Nanobody replacements on a helical face of an ABM domain

Let us begin with a phenylalanine. It sits among leucines, lysines and acidic side chains on a helical face of our target, an ABM domain-containing protein from Ligilactobacillus agilis. Our binder is a nanobody placed against that face.

Here is the target: MILQIVTNKVKAGKVAAYLEAAKLFIADQKQVPGCTAARIYGNSKQDEVVIVSSWESEAAMTSQYANEAFLKHKDFMKPYFIGNETLILREIN

Here is the starting nanobody: QVQLQESGGGLVQAGGSLRLSCAASGSISSIKLLTWYRQAPGKQREWVATMNSKGIKNYASSVEGRFTLSRDNAKNTVYLQMNSLKPEDTAVYYCNLLTPRGRYWGQGTQVTVSS

Predicted starting complex, target first:
Amino acid sequence: MILQIVTNKVKAGKVAAYLEAAKLFIADQKQVPGCTAARIYGNSKQDEVVIVSSWESEAAMTSQYANEAFLKHKDFMKPYFIGNETLILREIN
Amino acid sequence: QVQLQESGGGLVQAGGSLRLSCAASGSISSIKLLTWYRQAPGKQREWVATMNSKGIKNYASSVEGRFTLSRDNAKNTVYLQMNSLKPEDTAVYYCNLLTPRGRYWGQGTQVTVSS
Repeated sequence: MILQIVTNKVKAGKVAAYLEAAKLFIADQKQVPGCTAARIYGNSKQDEVVIVSSWESEAAMTSQYANEAFLKHKDFMKPYFIGNETLILREIN
Repeated sequence: QVQLQESGGGLVQAGGSLRLSCAASGSISSIKLLTWYRQAPGKQREWVATMNSKGIKNYASSVEGRFTLSRDNAKNTVYLQMNSLKPEDTAVYYCNLLTPRGRYWGQGTQVTVSS
């Protein structure tokens, strides 16, 4: 099990518009083979939106279907987007 | 409940044009995403084009500049105009709607492009 944590920095005053587009991205990401969960979080920093996805494997996370879901949605989020940081965690049993 | 039916497929020579239609049984004014996919025999289904509720359109790089999405809310119909067709465009084309109530798929329409 892999946990993908993407912290997105969003333009001031654009968080609501960003969230509208990001929720449609998450609706498609949940359908990607090997995606076990995808959720959107806010934090106390006003202009950050965190997308947390879990995957069965690294192969699923880097698959053609995962890439297509991102490419399909990226231009809808891009107008509100500044940049992000990604953290990849692997479950330890 | 929304039912979708694709039409407008057929056989066409390379360089030709087709317009695919996706007719919905209910109003499409509330849709969140409107997407075309295609699948060639023995290959994975691939994303072709999508339009959001604001009418912003996005295309796969393989079709950009040749294919154009549109819709007619009065007819509850989505269109894919396909120009400059190539043999590589040969596939079954599927429409998909994402609505607040869920996802709906059409049955597909065959497009065959001869060289």

Every structure and outcome here comes from prediction, and no affinity has been measured. Numbering runs sequentially along each chain, without an antibody scheme.

That phenylalanine is target Phe76, and the binder's CDR2 loop gathers around it. Nearby, target Lys72 hydrogen-bonds to binder Thr35 and Tyr37, while CDR1 rests on target Leu24. A script chooses the replacements, all in the binder, and each variant is built on the best design so far and compared with it.

Variant 1. We start with Ile31→Val/Ile56→Arg/Thr99→Glu, one replacement in each CDR. Ile56 lies against target Phe76, and the other two have no lasting contact. The variant scores above the starting design, so we carry all three forward. Arg56 stays on the ring and adds a hydrogen bond to the backbone of target Asp75. Arginine's long stem and polar tip can do both jobs, a plausible source of the gain, though it is not tested alone.

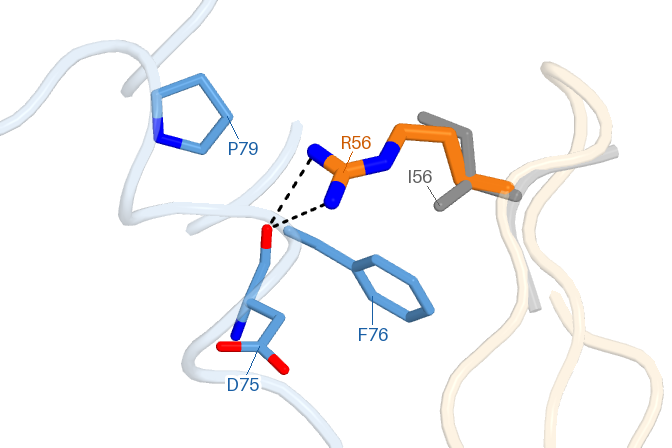
Ile56→Arg near target Asp75, Phe76 and Pro79, with the old side chain gray, the new one orange and target residues blue. Each close-up shows one of several predicted models, with close polar atoms joined by dashes; the discussion ignores those that don't recur across predictions.

Variant 2. Next comes Leu33→Asn/Asn58→Tyr/Arg103→His. Leu33, in CDR1, touches target Leu24 and His73. Asn58, in CDR2, hydrogen-bonds to the target backbone at Leu71 and Lys72 and leans on Phe76. Arg103, in CDR3, bonds to the backbone of target Ala27 and forms a salt bridge with Asp28. The result scores far below the best design so far. No reliable pose emerges, so we cannot say which contacts survive or which replacement is responsible.

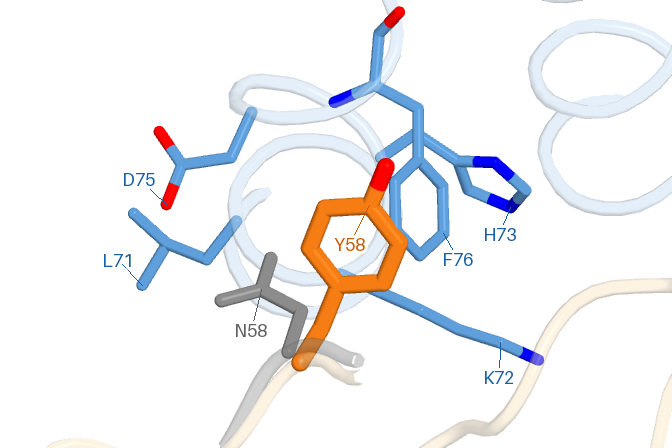
Asn58→Tyr laid onto the earlier pose, with target Leu71, Lys72 and Phe76.

Variant 3. Now take Glu99→Thr, which restores the starting residue at a CDR3 position with no regular target partner. It scores about level with the best design so far, and Glu99 stays. Threonine finds no partner either, which suggests that the earlier gain comes from position 31, position 56 or both.

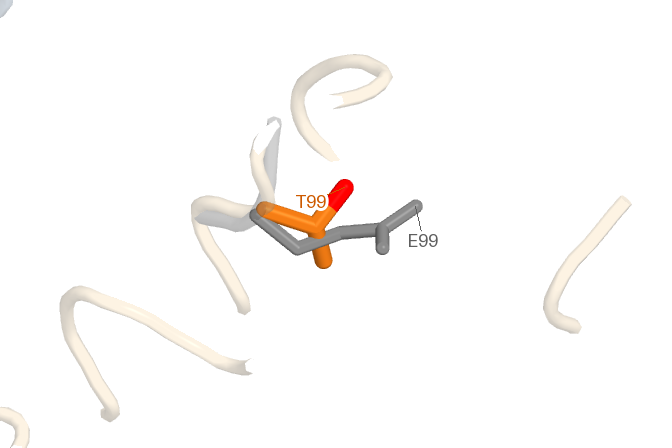
Glu99→Thr, with no target residue near enough to draw.

Variant 4. Thr50→Met/Lys54→Asn/Asn58→Tyr falls entirely within CDR2. Thr50 sits against target Lys72 and Phe76, Lys54 pairs with target Glu20, and Asn58 makes its backbone bonds. This combination scores far below the best design so far and cannot be placed on the target with confidence. Tyr58, shared with variant 2, becomes a suspect.

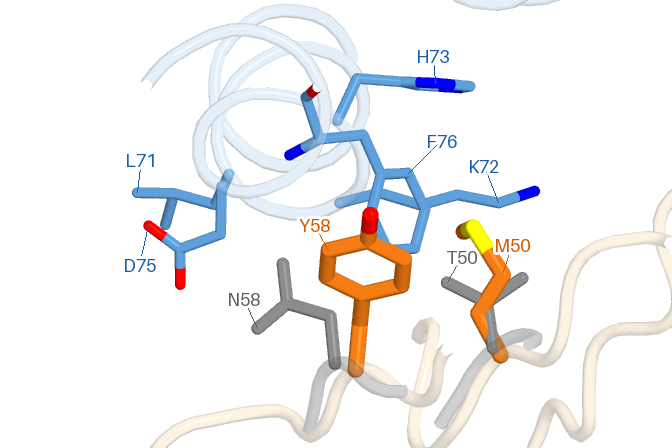
Asn58→Tyr/Thr50→Met laid onto the earlier pose, beside target Leu71, Lys72 and Phe76.

Variant 5. Consider Arg56→Leu/Pro100→Val/Arg103→Ala. Arg56 engages target Asp75 and Phe76, Arg103 engages target Ala27 and Asp28, and Pro100 in CDR3 has no consistent contact. The variant scores below the best design so far. Leu56 still covers the ring, but its side chain cannot hydrogen-bond, and neither Val100 nor Ala103 settles on the target. The lost polar links are the likely cost.

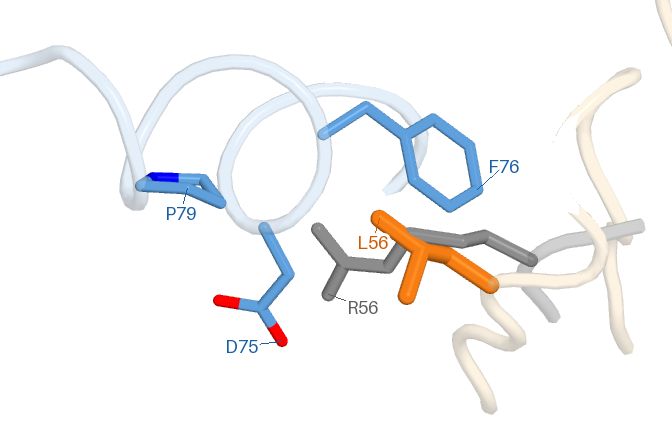
Arg56→Leu beside target Asp75, Phe76 and Pro79.

Variant 6. What about Asn52→Arg alone? This CDR2 asparagine rests on target Phe76. With arginine there, the design scores far below the best so far. Yet Arg52 keeps the ring, reaches target Leu24 and gains a salt bridge to target Glu20. The contacts do not explain the drop; perhaps the position accommodates a long side chain poorly.

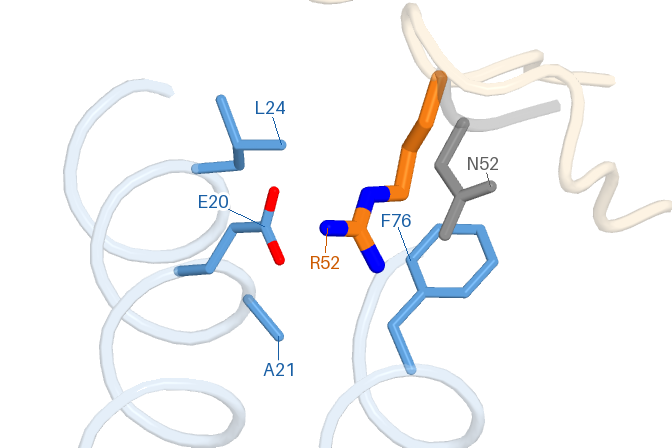
Asn52→Arg among target Glu20, Ala21, Leu24 and Phe76.

Variant 7. In Leu33→Ala/Asn52→Leu/Arg56→Lys, the outgoing leucine touches target Leu24 and His73, while the other two meet target Phe76, with Arg56 also bonding to Asp75. We get a score far below the best design so far, and no dependable pose. Lost packing at 33 or a greasy group at 52 could contribute, but we cannot separate the three changes.

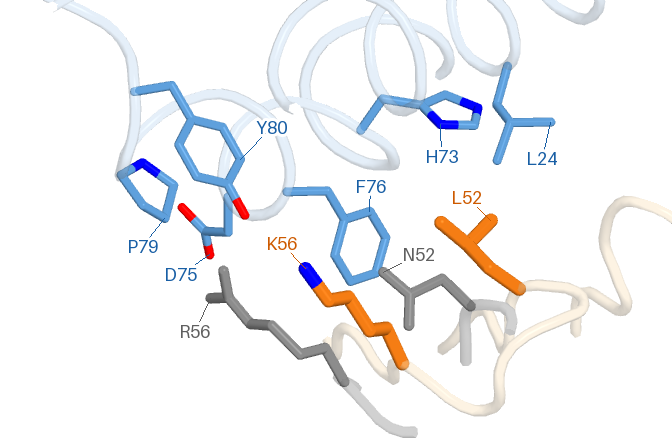
Arg56→Lys/Asn52→Leu near target Leu24, Asp75 and Phe76.

Variant 8. Arg103→Leu exchanges the partner of target Ala27 and Asp28 for a hydrocarbon. It scores below the best design so far. Leu103 makes no stable contact, and binder Leu33 comes away from target His73. A backbone carbonyl and a carboxylate presumably have little to offer a nonpolar side chain.

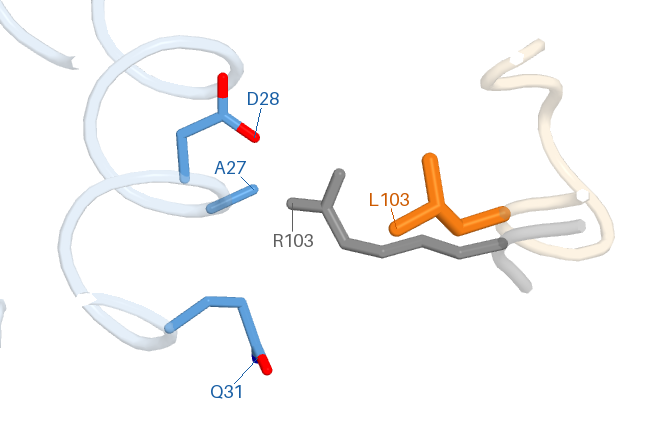
Arg103→Leu beside target Ala27, Asp28 and Gln31.

Variant 9. Here is Asn58→Tyr by itself, replacing the amide that bonds to the target backbone at Leu71 and Lys72 and touches Phe76. It scores far below the best design so far, with no trustworthy pose. This replacement alone could therefore account for variants 2 and 4, although that does not clear its companions. A bulky ring probably cannot fit where a short amide reaches the backbone.

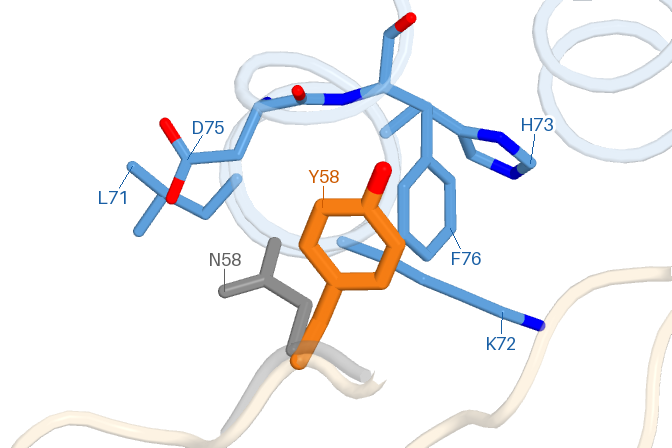
Asn58→Tyr overlaid on the earlier pose, near target Leu71, Lys72, Asp75 and Phe76.

Variant 10. Thr50→Gly/Arg56→Ser/Leu98→Val shortens three side chains. Thr50 contacts target Lys72 and Phe76, Arg56 contacts target Asp75 and Phe76, and Leu98 in CDR3 grazes target Leu24 and Ala27. The trimmed variant scores below the best design so far. Gly50 only brushes the ring, Ser56 keeps it without the backbone bond, and Val98 just reaches target Leu24. Binder Leu33 trades target Leu24 and His73 for Phe76. Meanwhile, target Lys72 loses its bond to binder Thr35 and has the like-charged binder Arg103 close by. The smaller residues seem to unsettle their neighbors.

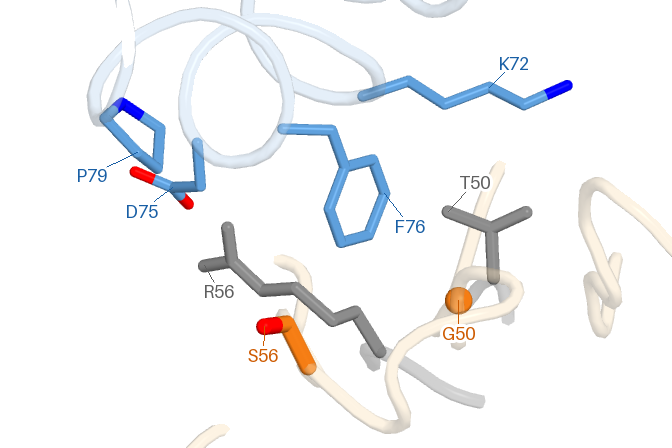
Arg56→Ser/Thr50→Gly with target Lys72, Asp75, Phe76 and Pro79.

Variant 11. We turn to Asn52→Phe/Lys57→Tyr/Arg103→Ser. Asn52 rests on target Phe76, Lys57 in CDR2 skims it, and Arg103 holds target Ala27 and Asp28. Together they score far below the best design so far. Phe52 spreads over target Ala21, Leu24 and Phe76, Tyr57 still skims the ring, and Ser103 grazes target Gln31. The pose moves, with binder Leu33 gaining target Phe76 and binder Lys32 leaving target Leu24. Bulk at 52 may be displacing the binder, though it is one change of three.

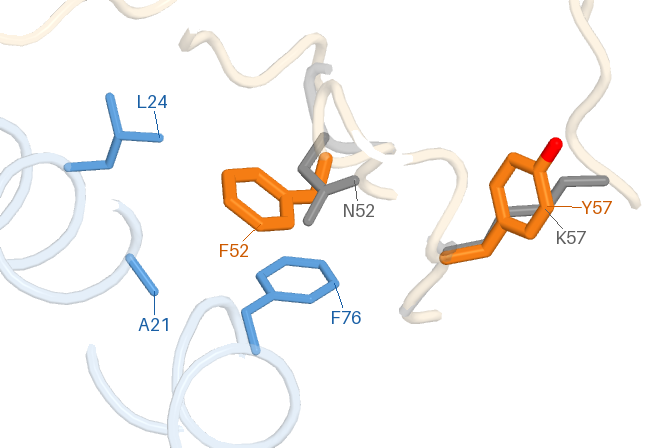
Asn52→Phe/Lys57→Tyr beside target Ala21, Leu24 and Phe76.

Variant 12. Arg56→His/Asn58→Trp/Arg103→Asn replaces three residues that bond to the target backbone: at Asp75, at Leu71 and Lys72, and at Ala27, respectively. The design scores far below the best so far, and its placement is uncertain. Given what tyrosine does at 58, the still larger tryptophan is the likeliest cause.

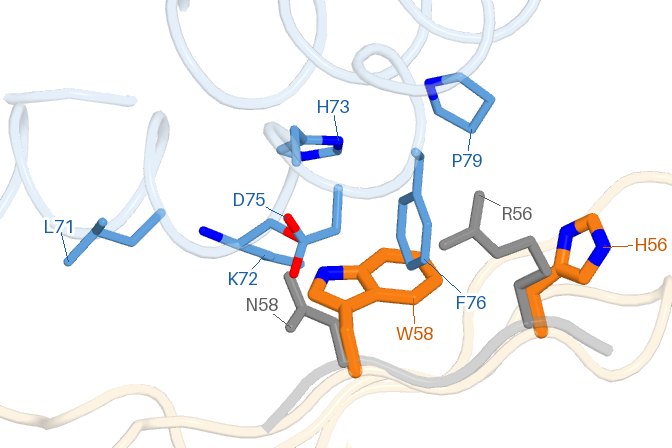
Asn58→Trp/Arg56→His laid onto the earlier pose, with target Leu71, Lys72, Asp75 and Phe76.

Variant 13. Now we isolate Arg103→Asn, at the position that meets target Ala27 and Asp28. It scores above the best design so far, and we keep it. Asn103 hydrogen-bonds to target Gln31. CDR1 also resettles: binder Val31 meets target Glu20 and Leu24, binder Leu33 swaps target His73 for Phe76, and binder Lys32 eases off target Leu24. So the salt bridge is dispensable. A short polar group, unlike leucine, finds a partner here, and may let the neighboring loop seat better.

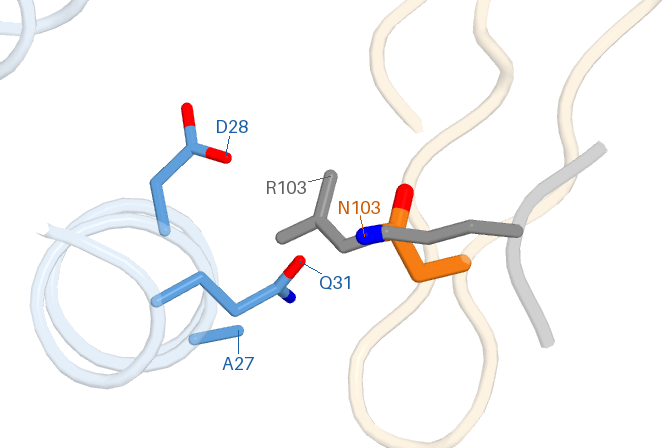
Arg103→Asn beside target Ala27, Asp28 and Gln31.

Variant 14. Pro100→Glu changes a CDR3 proline that now lies against target Leu24. This one scores far below the best design so far. Glu100 finds no steady partner, binder Val31 loses target Glu20 and Leu24, and binder Thr35 loses its bond to target Lys72. In this setting, proline's packing or rigidity may be holding the loops in place.

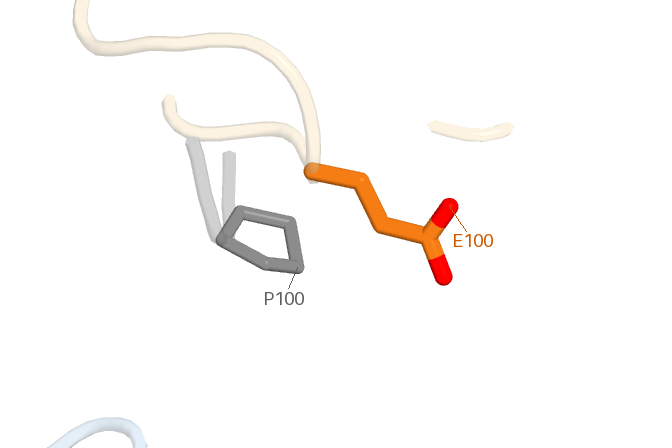
Pro100→Glu, with the old binder laid onto the new pose and no target residue near enough to draw.

Variant 15. Take Lys32→His/Pro100→Glu/Gly102→Ala. Lys32 in CDR1 lightly touches target Leu24, Pro100 lies against it, and Gly102 in CDR3 has no regular contact. The trio scores above the best design so far, and all three carry forward. Glu100 now rests against target Lys23, a suitably opposite charge, while His32 only brushes target Leu24 and Ala102 has no lasting contact. Since glutamate alone fares so poorly, one or both companions must alter its effect. Alanine might stiffen the loop, but the contacts do not settle this.

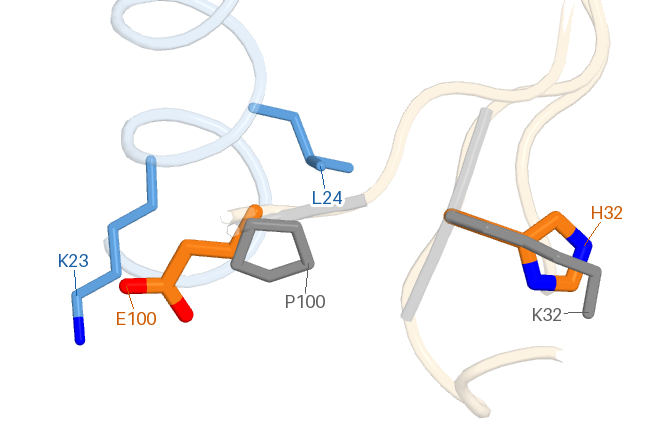
Pro100→Glu/Lys32→His near target Lys23 and Leu24.

Variant 16. In Asn52→Ile/Leu98→His/Glu100→Leu, Asn52 starts on target Phe76, Leu98 on target Leu24 and Asp28, and Glu100 on target Lys23. The variant scores far below the best design so far. Ile52 and Leu100 each add target Leu24, and His98 sits on target Ala27 and Asp28. Binder Leu33 regains target His73, while binder Lys54 loses a hydrogen bond to target Tyr80. A poor fit at 52 would match the earlier variants, but the other replacements may share the cost.

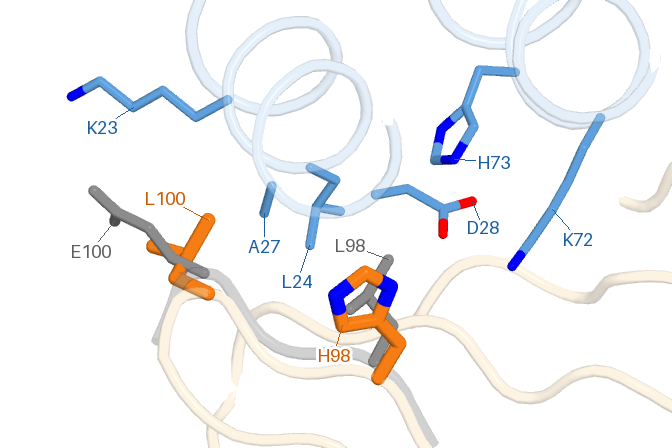
Leu98→His/Glu100→Leu among target Lys23, Leu24, Ala27 and Asp28.

That leaves variant 15 as our overall best. It carries Ile31→Val/Lys32→His/Ile56→Arg/Thr99→Glu/Pro100→Glu/Gly102→Ala/Arg103→Asn, scores far above the start, and has a confidently predicted interface.

Here is its sequence: QVQLQESGGGLVQAGGSLRLSCAASGSISSVHLLTWYRQAPGKQREWVATMNSKGRKNYASSVEGRFTLSRDNAKNTVYLQMNSLKPEDTAVYYCNLLEERANYWGQGTQVTVSS

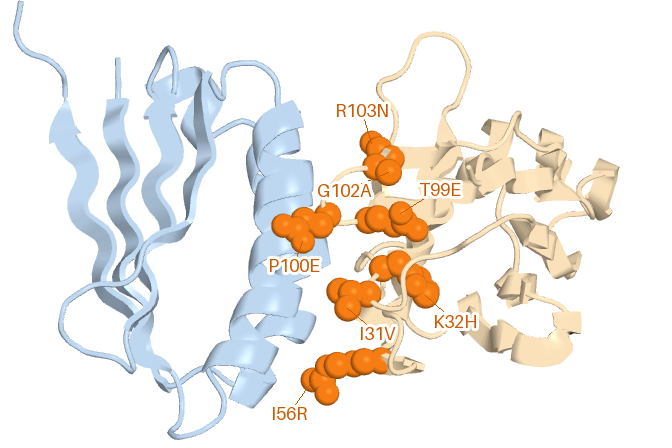
The whole final complex, with the target pale blue, the binder pale orange and side chains that differ from the start as orange spheres.

So what does this target want? Around target Phe76, the predictions favor compact polar binder residues, Thr50, Asn52 and Asn58, with Arg56 both covering the ring and reaching the backbone. Binder Thr35, Tyr37 and Trp47 surround target Lys72, though they are never varied. Target Leu24 takes aliphatic packing from binder Val31, Leu33 and Leu98.

At the edge, the predictions favor asparagine over arginine or leucine at binder position 103, even though its bond to target Gln31 is not among the final contacts. They favor glutamate at 100 only in company with His32 and Ala102. They disfavor aromatic rings at 58, and larger or greasier side chains at 52, even when these add contacts.